# Tuning a nanobody against a cytochrome c domain

The target is a cytochrome c domain-containing protein from unclassified Acidobacteriota.

Target sequence: MGGSLLRAAQTTTSTTTSDQTTWSGVYTEAQAKRGEALYADKCSSCHAPDLTGLDQAPALAGNDFNTNWNDLSLNDLFERIHISMPGDKPGTLSRQEVADLVAFILQRGNFPAGQAELSTQAEALKGIKFVAKKP

Starting nanobody, numbered sequentially rather than by an antibody scheme: QVQLVESGGGLVQAGGSLRLSCAASGSNIRPNDVGWYRQAPGKQRELVAAITFFSNTKYADSVKGRFTISRDNAKNTVYLQMNSLKPGDTAVYYCNLLRFTDGRIEDYWGQGTQVTVSS

A model of the two together, with the target as the first chain:
Amino acid sequence: MGGSLLRAAQTTTSTTTSDQTTWSGVYTEAQAKRGEALYADKCSSCHAPDLTGLDQAPALAGNDFNTNWNDLSLNDLFERIHISMPGDKPGTLSRQEVADLVAFILQRGNFPAGQAELSTQAEALKGIKFVAKKP
Amino acid sequence: QVQLVESGGGLVQAGGSLRLSCAASGSNIRPNDVGWYRQAPGKQRELVAAITFFSNTKYADSVKGRFTISRDNAKNTVYLQMNSLKPGDTAVYYCNLLRFTDGRIEDYWGQGTQVTVSS
């Protein structure tokens, strides 16, 4: 007697913390192209044109970058940039500009593009886990 | 909720060493910056040492070469190694976390741990 309720359950896969990862194709190539222009204009003098970092400005690509952000959400990365960058004029980038910059950083880190732009909304960004290692 | 718990303070003779620890809970220190401040009686709280998420460090001039800040992200803990202690280092030492969230920076502080350096 009694209906079988569908199990309140996540999918049959893992207990991951998000629906998506940095490997899910979470930005578009067009978005990354906009981010490249913004990066060249506003960021490269401190972080280097090749994202390797300079002086006190950290690298934005490579093993150290990936290790620093692994298992955190893209919202963590987004908020750090949005609140604290550019260093000389913090908080002056719009949320769209930051999203475009993050898309560029992901592209340069060889994470795959997809069909939808990276969101500017914190709740959506919290659902995207930074996963450094390709699954 | 974010909590910071300092430990490792105490009474030590001049020239001695202490290691302070600050264990964080309710927030991950990894995307955030952490530091140590101190306040001596009758003085304003002053920065002693800070370490960013990216491991860049800053020290007050009065402690350079004697104090070392470090972080252990796996234990969610920050440390202050204090060597060659002087009576002028006597103060309450406070751990600080700067959390980057919701478009703002939020300050969190521990309760402090007393360090007393006798002559």
């Amino acid at each position: 007697m009694g209906g079988s309720l569908l199990r309140a359950a996540q999918t049959t896969t893992s207990t991951t913390t998000s629906d998506q990862t940095t490997w899910s194709g979470v930005y578009t190539e067009a978005q990354a192209k906009r981010g490249e222009a913004l990066y060249a204009d506003k960021c490269s003098s401190c972080h280097a044109p090749d994202l390797t970092g300079l002086d006190q400005a950290p690298a934005l690509a490579g093993n150290d970058f990936n290790t620093n952000w692994n298992d955190l959400s893209l919202n963590d990365l987004f908020e750090r940039i949005h609140i604290s960058m550019p260093g000389d004029k913090p908080g002056t980038l719009s949320r769209q500009e930051v999203a475009d910059l993050v898309a560029f950083i992901l592209q340069r880190g060889n994470f795959p593009a997809g069909q939808a732009e990276l969101s500017t909304q914190a709740e959506a960004l919290k659902g995207i886990k930074f996963v450094a290692k390709k699954p | 909720q974010v909590q910071l718990v300092e430990s490792g303070g105490g009474l030590v003779q001049a020239g001695g060493s202490l290691r302070l620890s600050c264990a964080a809970s309710g927030s991950n220190i990894r995307p955030n910056d952490v530091g140590w401040y101190r306040q001596a009686p009758g003085k304003q709280r002053e920065l002693v040492a800070a370490i960013t998420f990216f491991s860049n460090t800053k020290y007050a001039d009065s402690v350079k070469g004697r104090f070392t800040i470090s972080r252990d992200n796996a234990k969610n803990t920050v440390y202050l190694q204090m060597n060659s202690l002087k009576p002028g280092d006597t103060a309450v030492y406070y751990c600080n976390l700067l959390r980057f969230t919701d478009g703002r920076i939020e300050d969190y502080w521990g309760q402090g741990t007393q360090v007393t350096v006798s002559s």

All structures and binding outcomes here are computed predictions, not laboratory measurements.

## 1. F53Y and F54Y

In the binder's CDR2, Phe53 rests against target Asn68 and Trp69, and Phe54 against target Pro58 and Trp69. Adding a hydroxyl to each ring is predicted to stabilize the complex, and this mutant becomes the baseline.

Tyr53 lies against target Trp69 and Arg80. Tyr54 keeps the Pro58 contact and hydrogen-bonds to the backbone of target Gln56. That bond plausibly anchors CDR2, though either substitution could contribute.

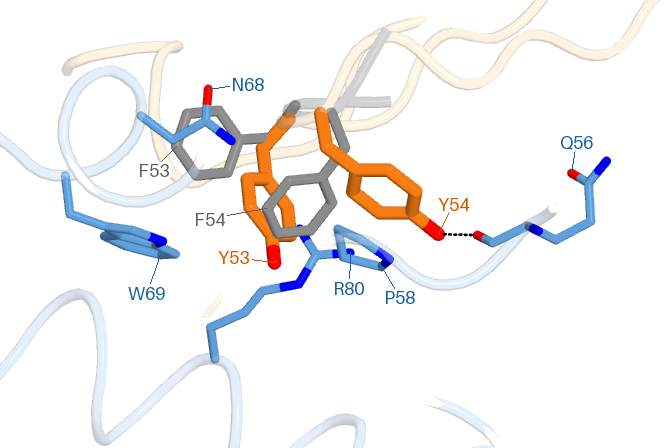
F53Y and F54Y, with old side chains gray, new ones orange, and target Gln56, Pro58, Asn68, Trp69 and Arg80 blue. Throughout, dashed lines are the polar contacts of just the one model drawn; the discussion ignores those that don't recur across predictions.

## 2. R30K and Y53F

Arg30 in CDR1 hydrogen-bonds to the target backbone at Thr67, Asn68 and Asn70 and touches Leu72, while binder Tyr53 meets target Trp69 and Arg80. The mutant ranks lower, so the baseline stays.

Lys30 retains only the Asn70 bond and the Leu72 contact. Phe53 adds contact with target Asn68, but binder Tyr54 loses its backbone bond. The thinner hydrogen bonding may explain the drop, without implicating either substitution alone.

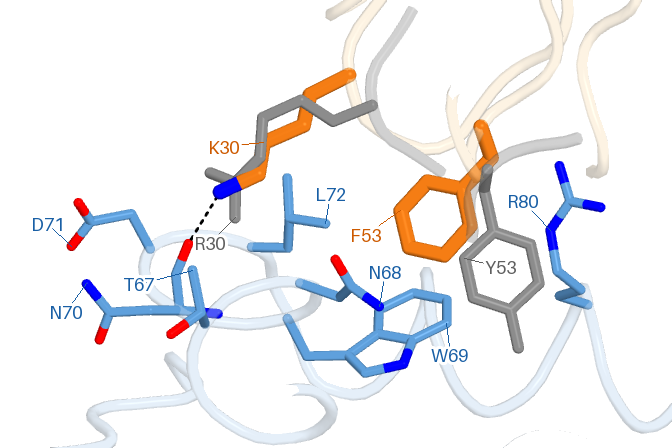
R30K and Y53F beside target Thr67 through Leu72 and Arg80.

## 3. Y54F and G103K

Binder Tyr54 engages target Gln56 and Pro58, and the backbone of Gly103 in CDR3 bonds to target Glu79. With both replaced, predicted binding is far weaker.

The mutant cannot be placed reliably on the target. Phenylalanine lacks the bonding hydroxyl, and lysine may restrict a backbone shape that glycine allows, but both explanations are conjecture.

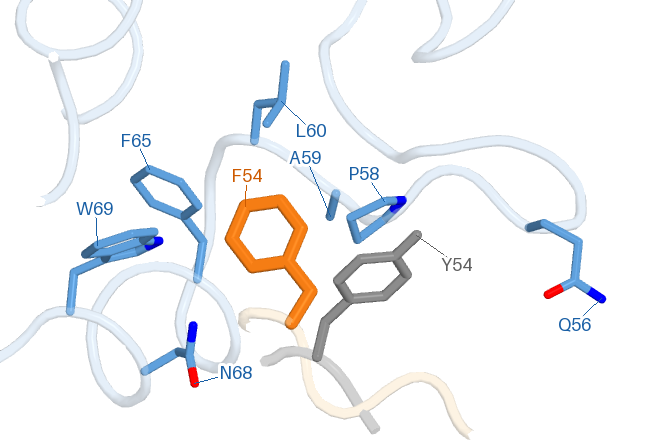
Y54F near target Gln56, Pro58, Phe65 and Trp69.

## 4. R30K and T101A

Binder Arg30 bonds to the backbone of target Thr67, Asn68 and Asn70, whereas Thr101 in CDR3 only grazes target Glu79 and Ile83. This pair ranks higher and is carried forward.

Lys30 bonds to the Thr67 and Asn70 backbone and leans on target Asn68 and Leu72. Ala101 remains peripheral. Since R30K also appears in mutant 2, its partner substitution seems to matter, but the contacts do not explain the gain.

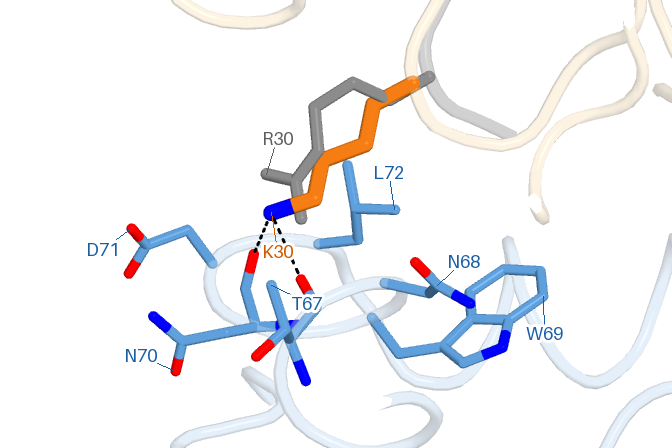
R30K alongside target Thr67, Asn68, Asn70 and Leu72.

## 5. N28T and N32D

Two CDR1 asparagines sit at the rim of the interface, Asn28 brushing target Leu72 and Asn32 brushing target Arg80. Predicted binding is improved, and both substitutions join the baseline.

Thr28 still hardly reaches Leu72, Asp32 has no lasting target contact, and binder Pro31 loses a contact with target Asp76. Direct contacts offer no explanation; loop shape or longer-range attraction to Arg80 might be involved.

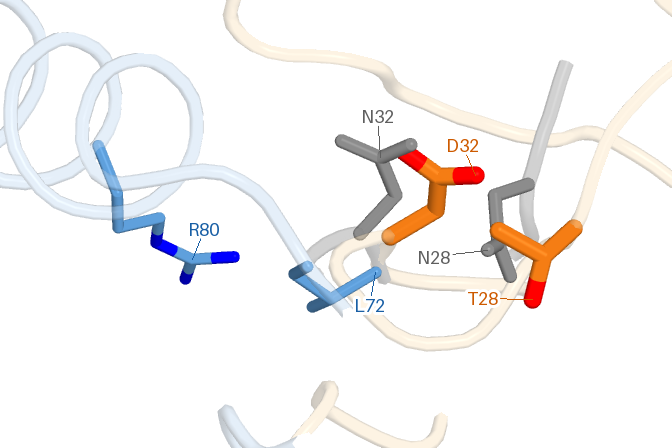
N28T and N32D with target Leu72 and Arg80.

## 6. Y54W and N56G

Both CDR2 residues hold target Gln56, Tyr54 by its backbone and Asn56 by its side chain. Enlarging the first and removing the side chain of the second is predicted to diminish binding sharply.

No dependable model of the complex emerges. The substitutions remove both groups that bond to Gln56, which may release this target loop.

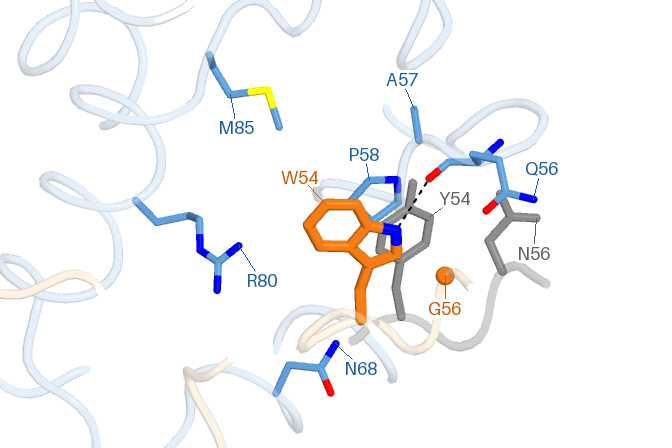
Y54W and N56G near target Gln56, Pro58, Arg80 and Met85.

## 7. Y54G and D102E

Binder Tyr54 covers target Pro58 while bonding to Gln56, and Asp102 in CDR3 skims target Glu79. The mutant ranks below the baseline.

Glu102 forms a salt bridge with target Lys126, but Gly54 merely grazes target Asn68. Binder Asn56 also loses its bond, and binder Pro31 leaves target Trp69. The new charge pair apparently cannot offset these losses.

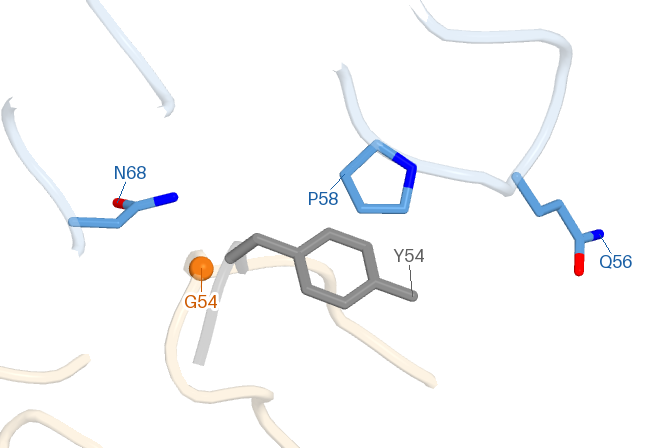
Y54G with target Gln56, Pro58 and Asn68.

## 8. Y54I and N56T

Branched side chains replace binder Tyr54 and Asn56, the two hydrogen-bond partners of target Gln56. Predicted binding is greatly reduced.

Ile54 still touches target Pro58, but neither new residue bonds to Gln56. Binder Pro31 trades target Trp69 for Asp76, and binder Tyr53 loses the contact with target Asn68 that it makes in the current baseline. Hydrophobic contact with Pro58 seems insufficient by itself.

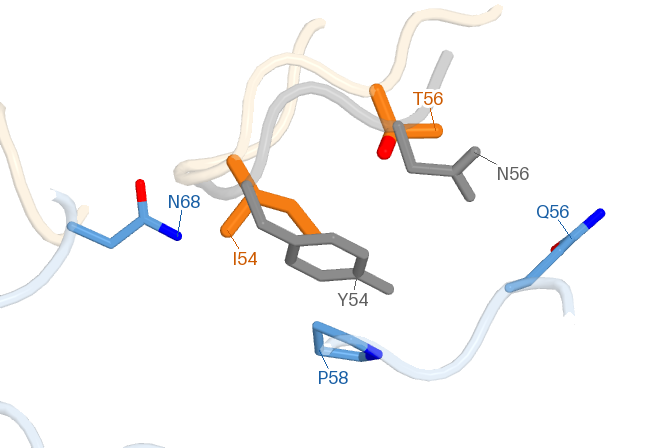
Y54I and N56T beside target Gln56, Pro58 and Asn68.

## 9. Y54N and G103Y

Binder Tyr54 sits on the target's Gln56–Pro58 loop, while binder Gly103 offers only a backbone bond to target Glu79. Together, the substitutions are predicted to destabilize the complex.

Tyr103 preserves that bond, lies against target Arg95 and Ala122, and bonds to target Gln121. Binder Asp102 gains a salt bridge to target Lys126. Yet Asn54 scarcely reaches the target, and both Gln56 bonds disappear. Added CDR3 contacts apparently do not compensate for a loosened CDR2.

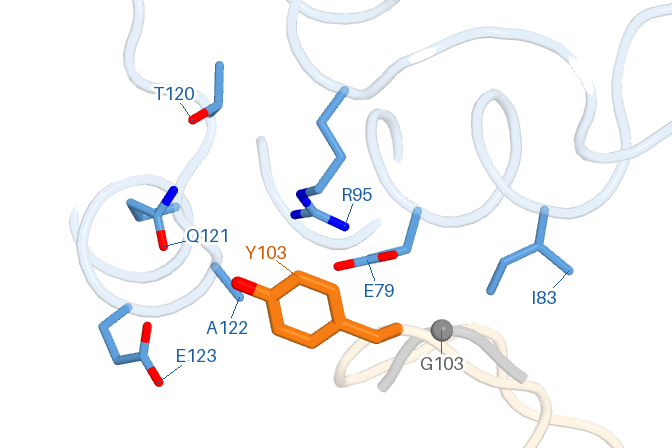
G103Y among target Glu79, Arg95, Gln121 and Ala122.

## 10. P31Y and D33R

In CDR1, Pro31 nestles against target Trp69 and Leu72, and Asp33 forms a salt bridge with target Arg80. The mutant ranks far lower.

Its position on the target is uncertain. Arg33 would put a positive charge beside Arg80, and tyrosine could crowd the space that compact proline fills, so either change might be responsible.

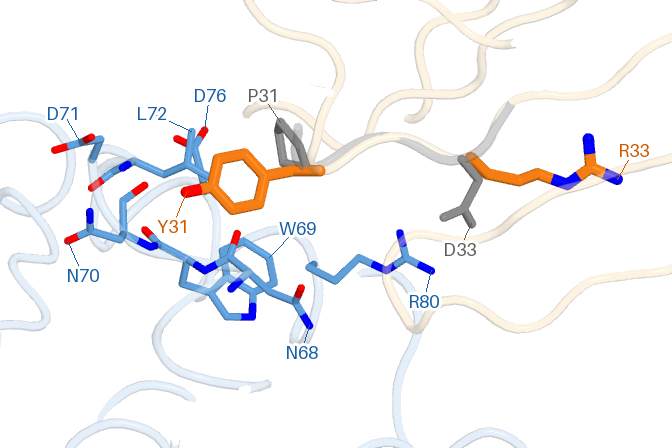
P31Y and D33R laid onto the baseline pose, with target Trp69, Leu72, Asp76 and Arg80.

## 11. Y54A and I105N

Binder Tyr54 contacts target Gln56 and Pro58, and Ile105 in CDR3 meets Ile83 on a target helix. Predicted binding is much weaker after these substitutions.

Ala54 touches Pro58 but cannot supply the hydrogen bond, and polar Asn105 makes little contact with Ile83. Binder Asn56 and Pro31 also let go of target Gln56 and Trp69, respectively. Loosening two separate patches probably compounds the cost.

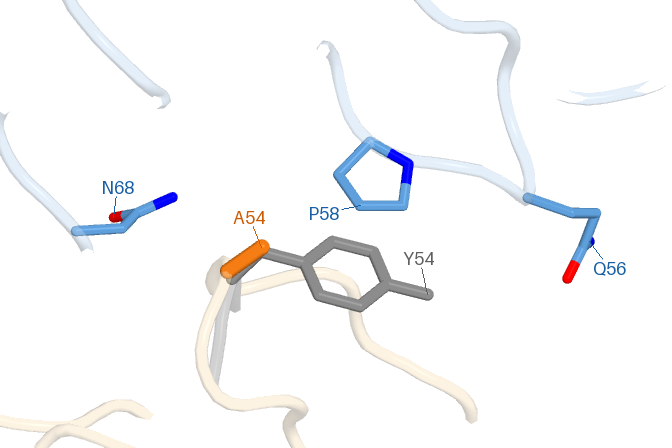
Y54A near target Gln56, Pro58 and Asn68.

## 12. Y54W and N56L

Binder Tyr54 and Asn56, both bonded to target Gln56, give way to larger, more hydrophobic residues. This is predicted to destabilize the complex severely.

The nanobody shifts position. Trp54 lies against target Arg80, Ile81 and Met85 and bonds to Ser84, while Leu56 touches target Gly87. These contacts seem a poor exchange for the original hold on the Gln56 loop.

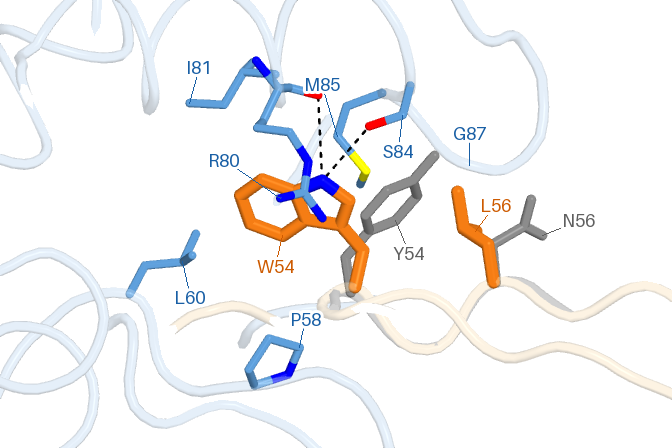
Y54W and N56L, with the baseline binder laid onto the new pose, near target Arg80, Ile81, Ser84, Met85 and Gly87.

## 13. T28V and D102H

Binder Thr28 and Asp102 make only glancing contact with target Leu72 and Glu79, respectively. Replacing them leaves predicted binding greatly reduced.

No reliable arrangement is found, and such faint contacts do not explain so large a loss. Peripheral residues may matter through charge or loop conformation.

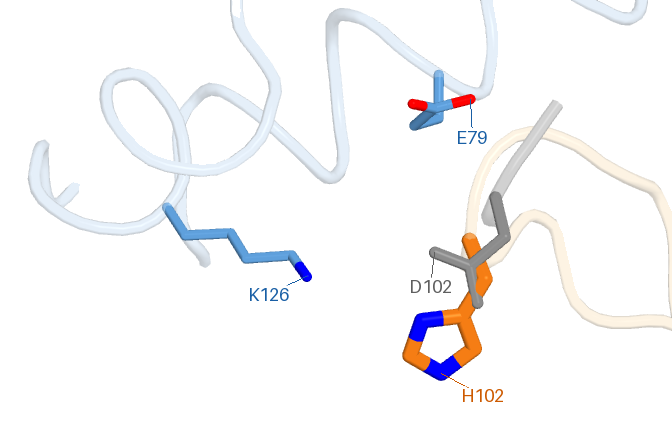
D102H laid onto the baseline pose, with target Glu79 and Lys126.

## 14. Y53F and Y54F

Binder Tyr53 contacts target Asn68, Trp69 and Arg80, and binder Tyr54 bonds to the target's Gln56 backbone. With the starting phenylalanines restored, the design ranks much lower.

Both rings remain well packed, Phe53 adding target Leu72 and Phe54 adding Trp69 and Arg80. However, both bonds to Gln56 vanish, and binder Pro31 moves from Trp69 to target Asp76. Only two hydroxyls have been removed, so at least one matters, probably the bonding one on Tyr54.

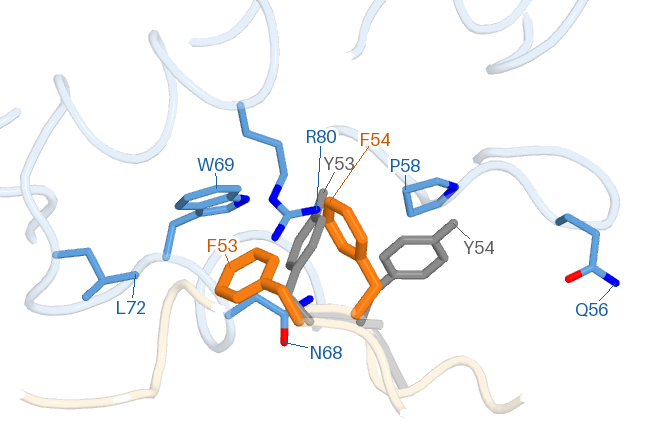
Y53F and Y54F among target Gln56, Pro58, Trp69, Leu72 and Arg80.

## 15. D33Q and Y53D

Binder Asp33 pairs with target Arg80, while binder Tyr53 lies against that arginine and target Asn68 and Trp69. The substitutions are predicted to diminish binding drastically.

The modelled complex is too uncertain to read. Neutral glutamine cannot form the salt bridge, and aspartate puts a charge where an aromatic ring was packed; either could be costly.

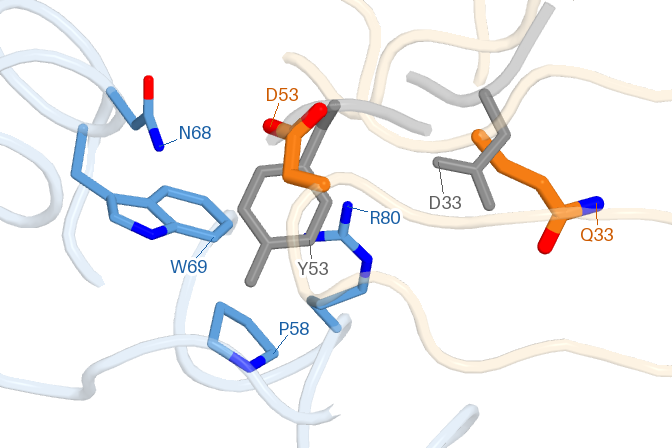
Y53D and D33Q with target Pro58, Asn68, Trp69 and Arg80.

## 16. F100Y and I105V

In CDR3, Phe100 rests on the target helix at Arg80, Ile83 and Ser84, and Ile105 also touches Ile83. Predicted binding is essentially unchanged, and the baseline is retained.

Tyr100 keeps the same partners, while the shorter Val105 nearly loses contact. This patch appears to tolerate conservative changes, although opposing effects could be cancelling.

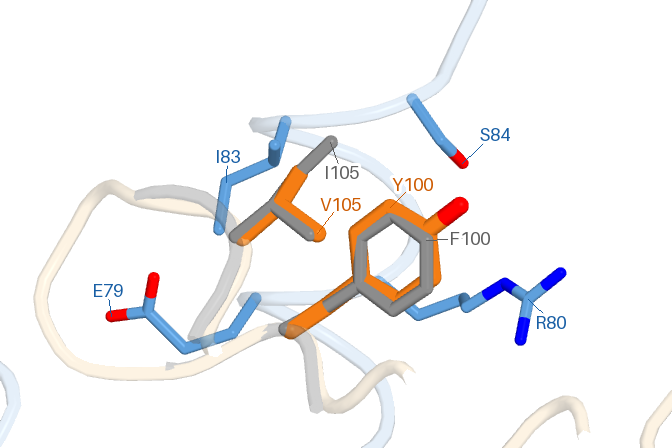
F100Y and I105V beside target Glu79, Arg80, Ile83 and Ser84.

## 17. T28D and Y54M

Binder Thr28 lightly brushes target Leu72, and binder Tyr54 engages target Gln56 and Pro58. The mutant ranks far below the baseline.

There is no trustworthy pose to inspect. Flexible methionine offers neither ring nor hydroxyl, which fits the other losses at position 54, but the added charge at 28 may also contribute.

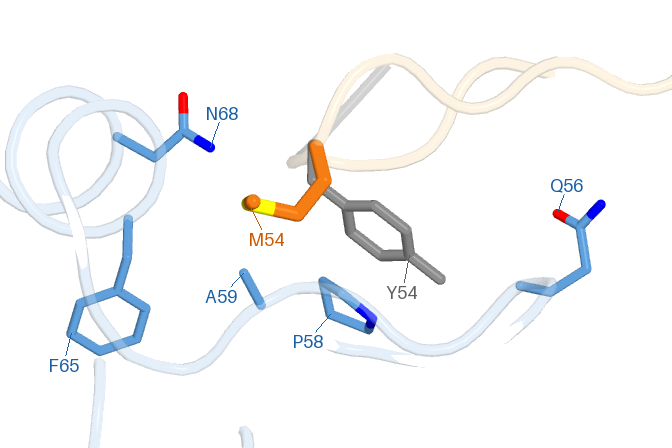
Y54M near target Gln56, Pro58, Phe65 and Asn68.

## The resulting design

Mutant 5 is the best overall and ranks far higher than the starting nanobody. It carries N28T, R30K, N32D, F53Y, F54Y and T101A, and its interface is predicted with confidence.

Final sequence: QVQLVESGGGLVQAGGSLRLSCAASGSTIKPDDVGWYRQAPGKQRELVAAITYYSNTKYADSVKGRFTISRDNAKNTVYLQMNSLKPGDTAVYYCNLLRFADGRIEDYWGQGTQVTVSS

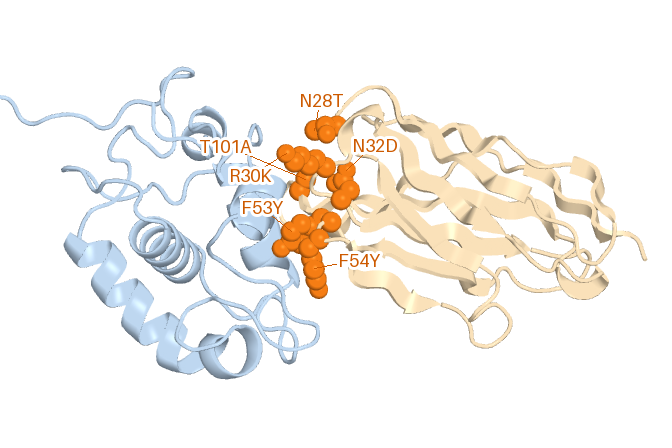
The final complex, with the target pale blue, the binder pale orange and side chains that differ from the start as orange spheres.

## What this target wants from a binder

Because substitutions come in pairs, preferences at single positions are inferences. In CDR2, the predictions favor rings combined with hydrogen bonds: Tyr53 against target Asn68, Trp69 and Arg80, Tyr54 covering target Pro58 and bonding to the Gln56 backbone, and binder Asn56 holding the Gln56 side chain.

In CDR1, they favor a long hydrogen-bond donor such as Lys30 for the target backbone at Thr67 and Asn70, compact Pro31 against target Trp69 and Leu72, and acidic Asp33 opposite target Arg80. In CDR3, they favor an aromatic ring at 100 and a hydrophobic residue at 105 near target Ile83, with Gly103 bonding through its backbone to target Glu79.

The predictions disfavor removing the negative charge at binder position 33, assuming that rim residues can change freely, or giving up the Gln56 bonds for contacts elsewhere. Above all, they favor keeping Tyr54, since every mutant that replaces it ranks lower.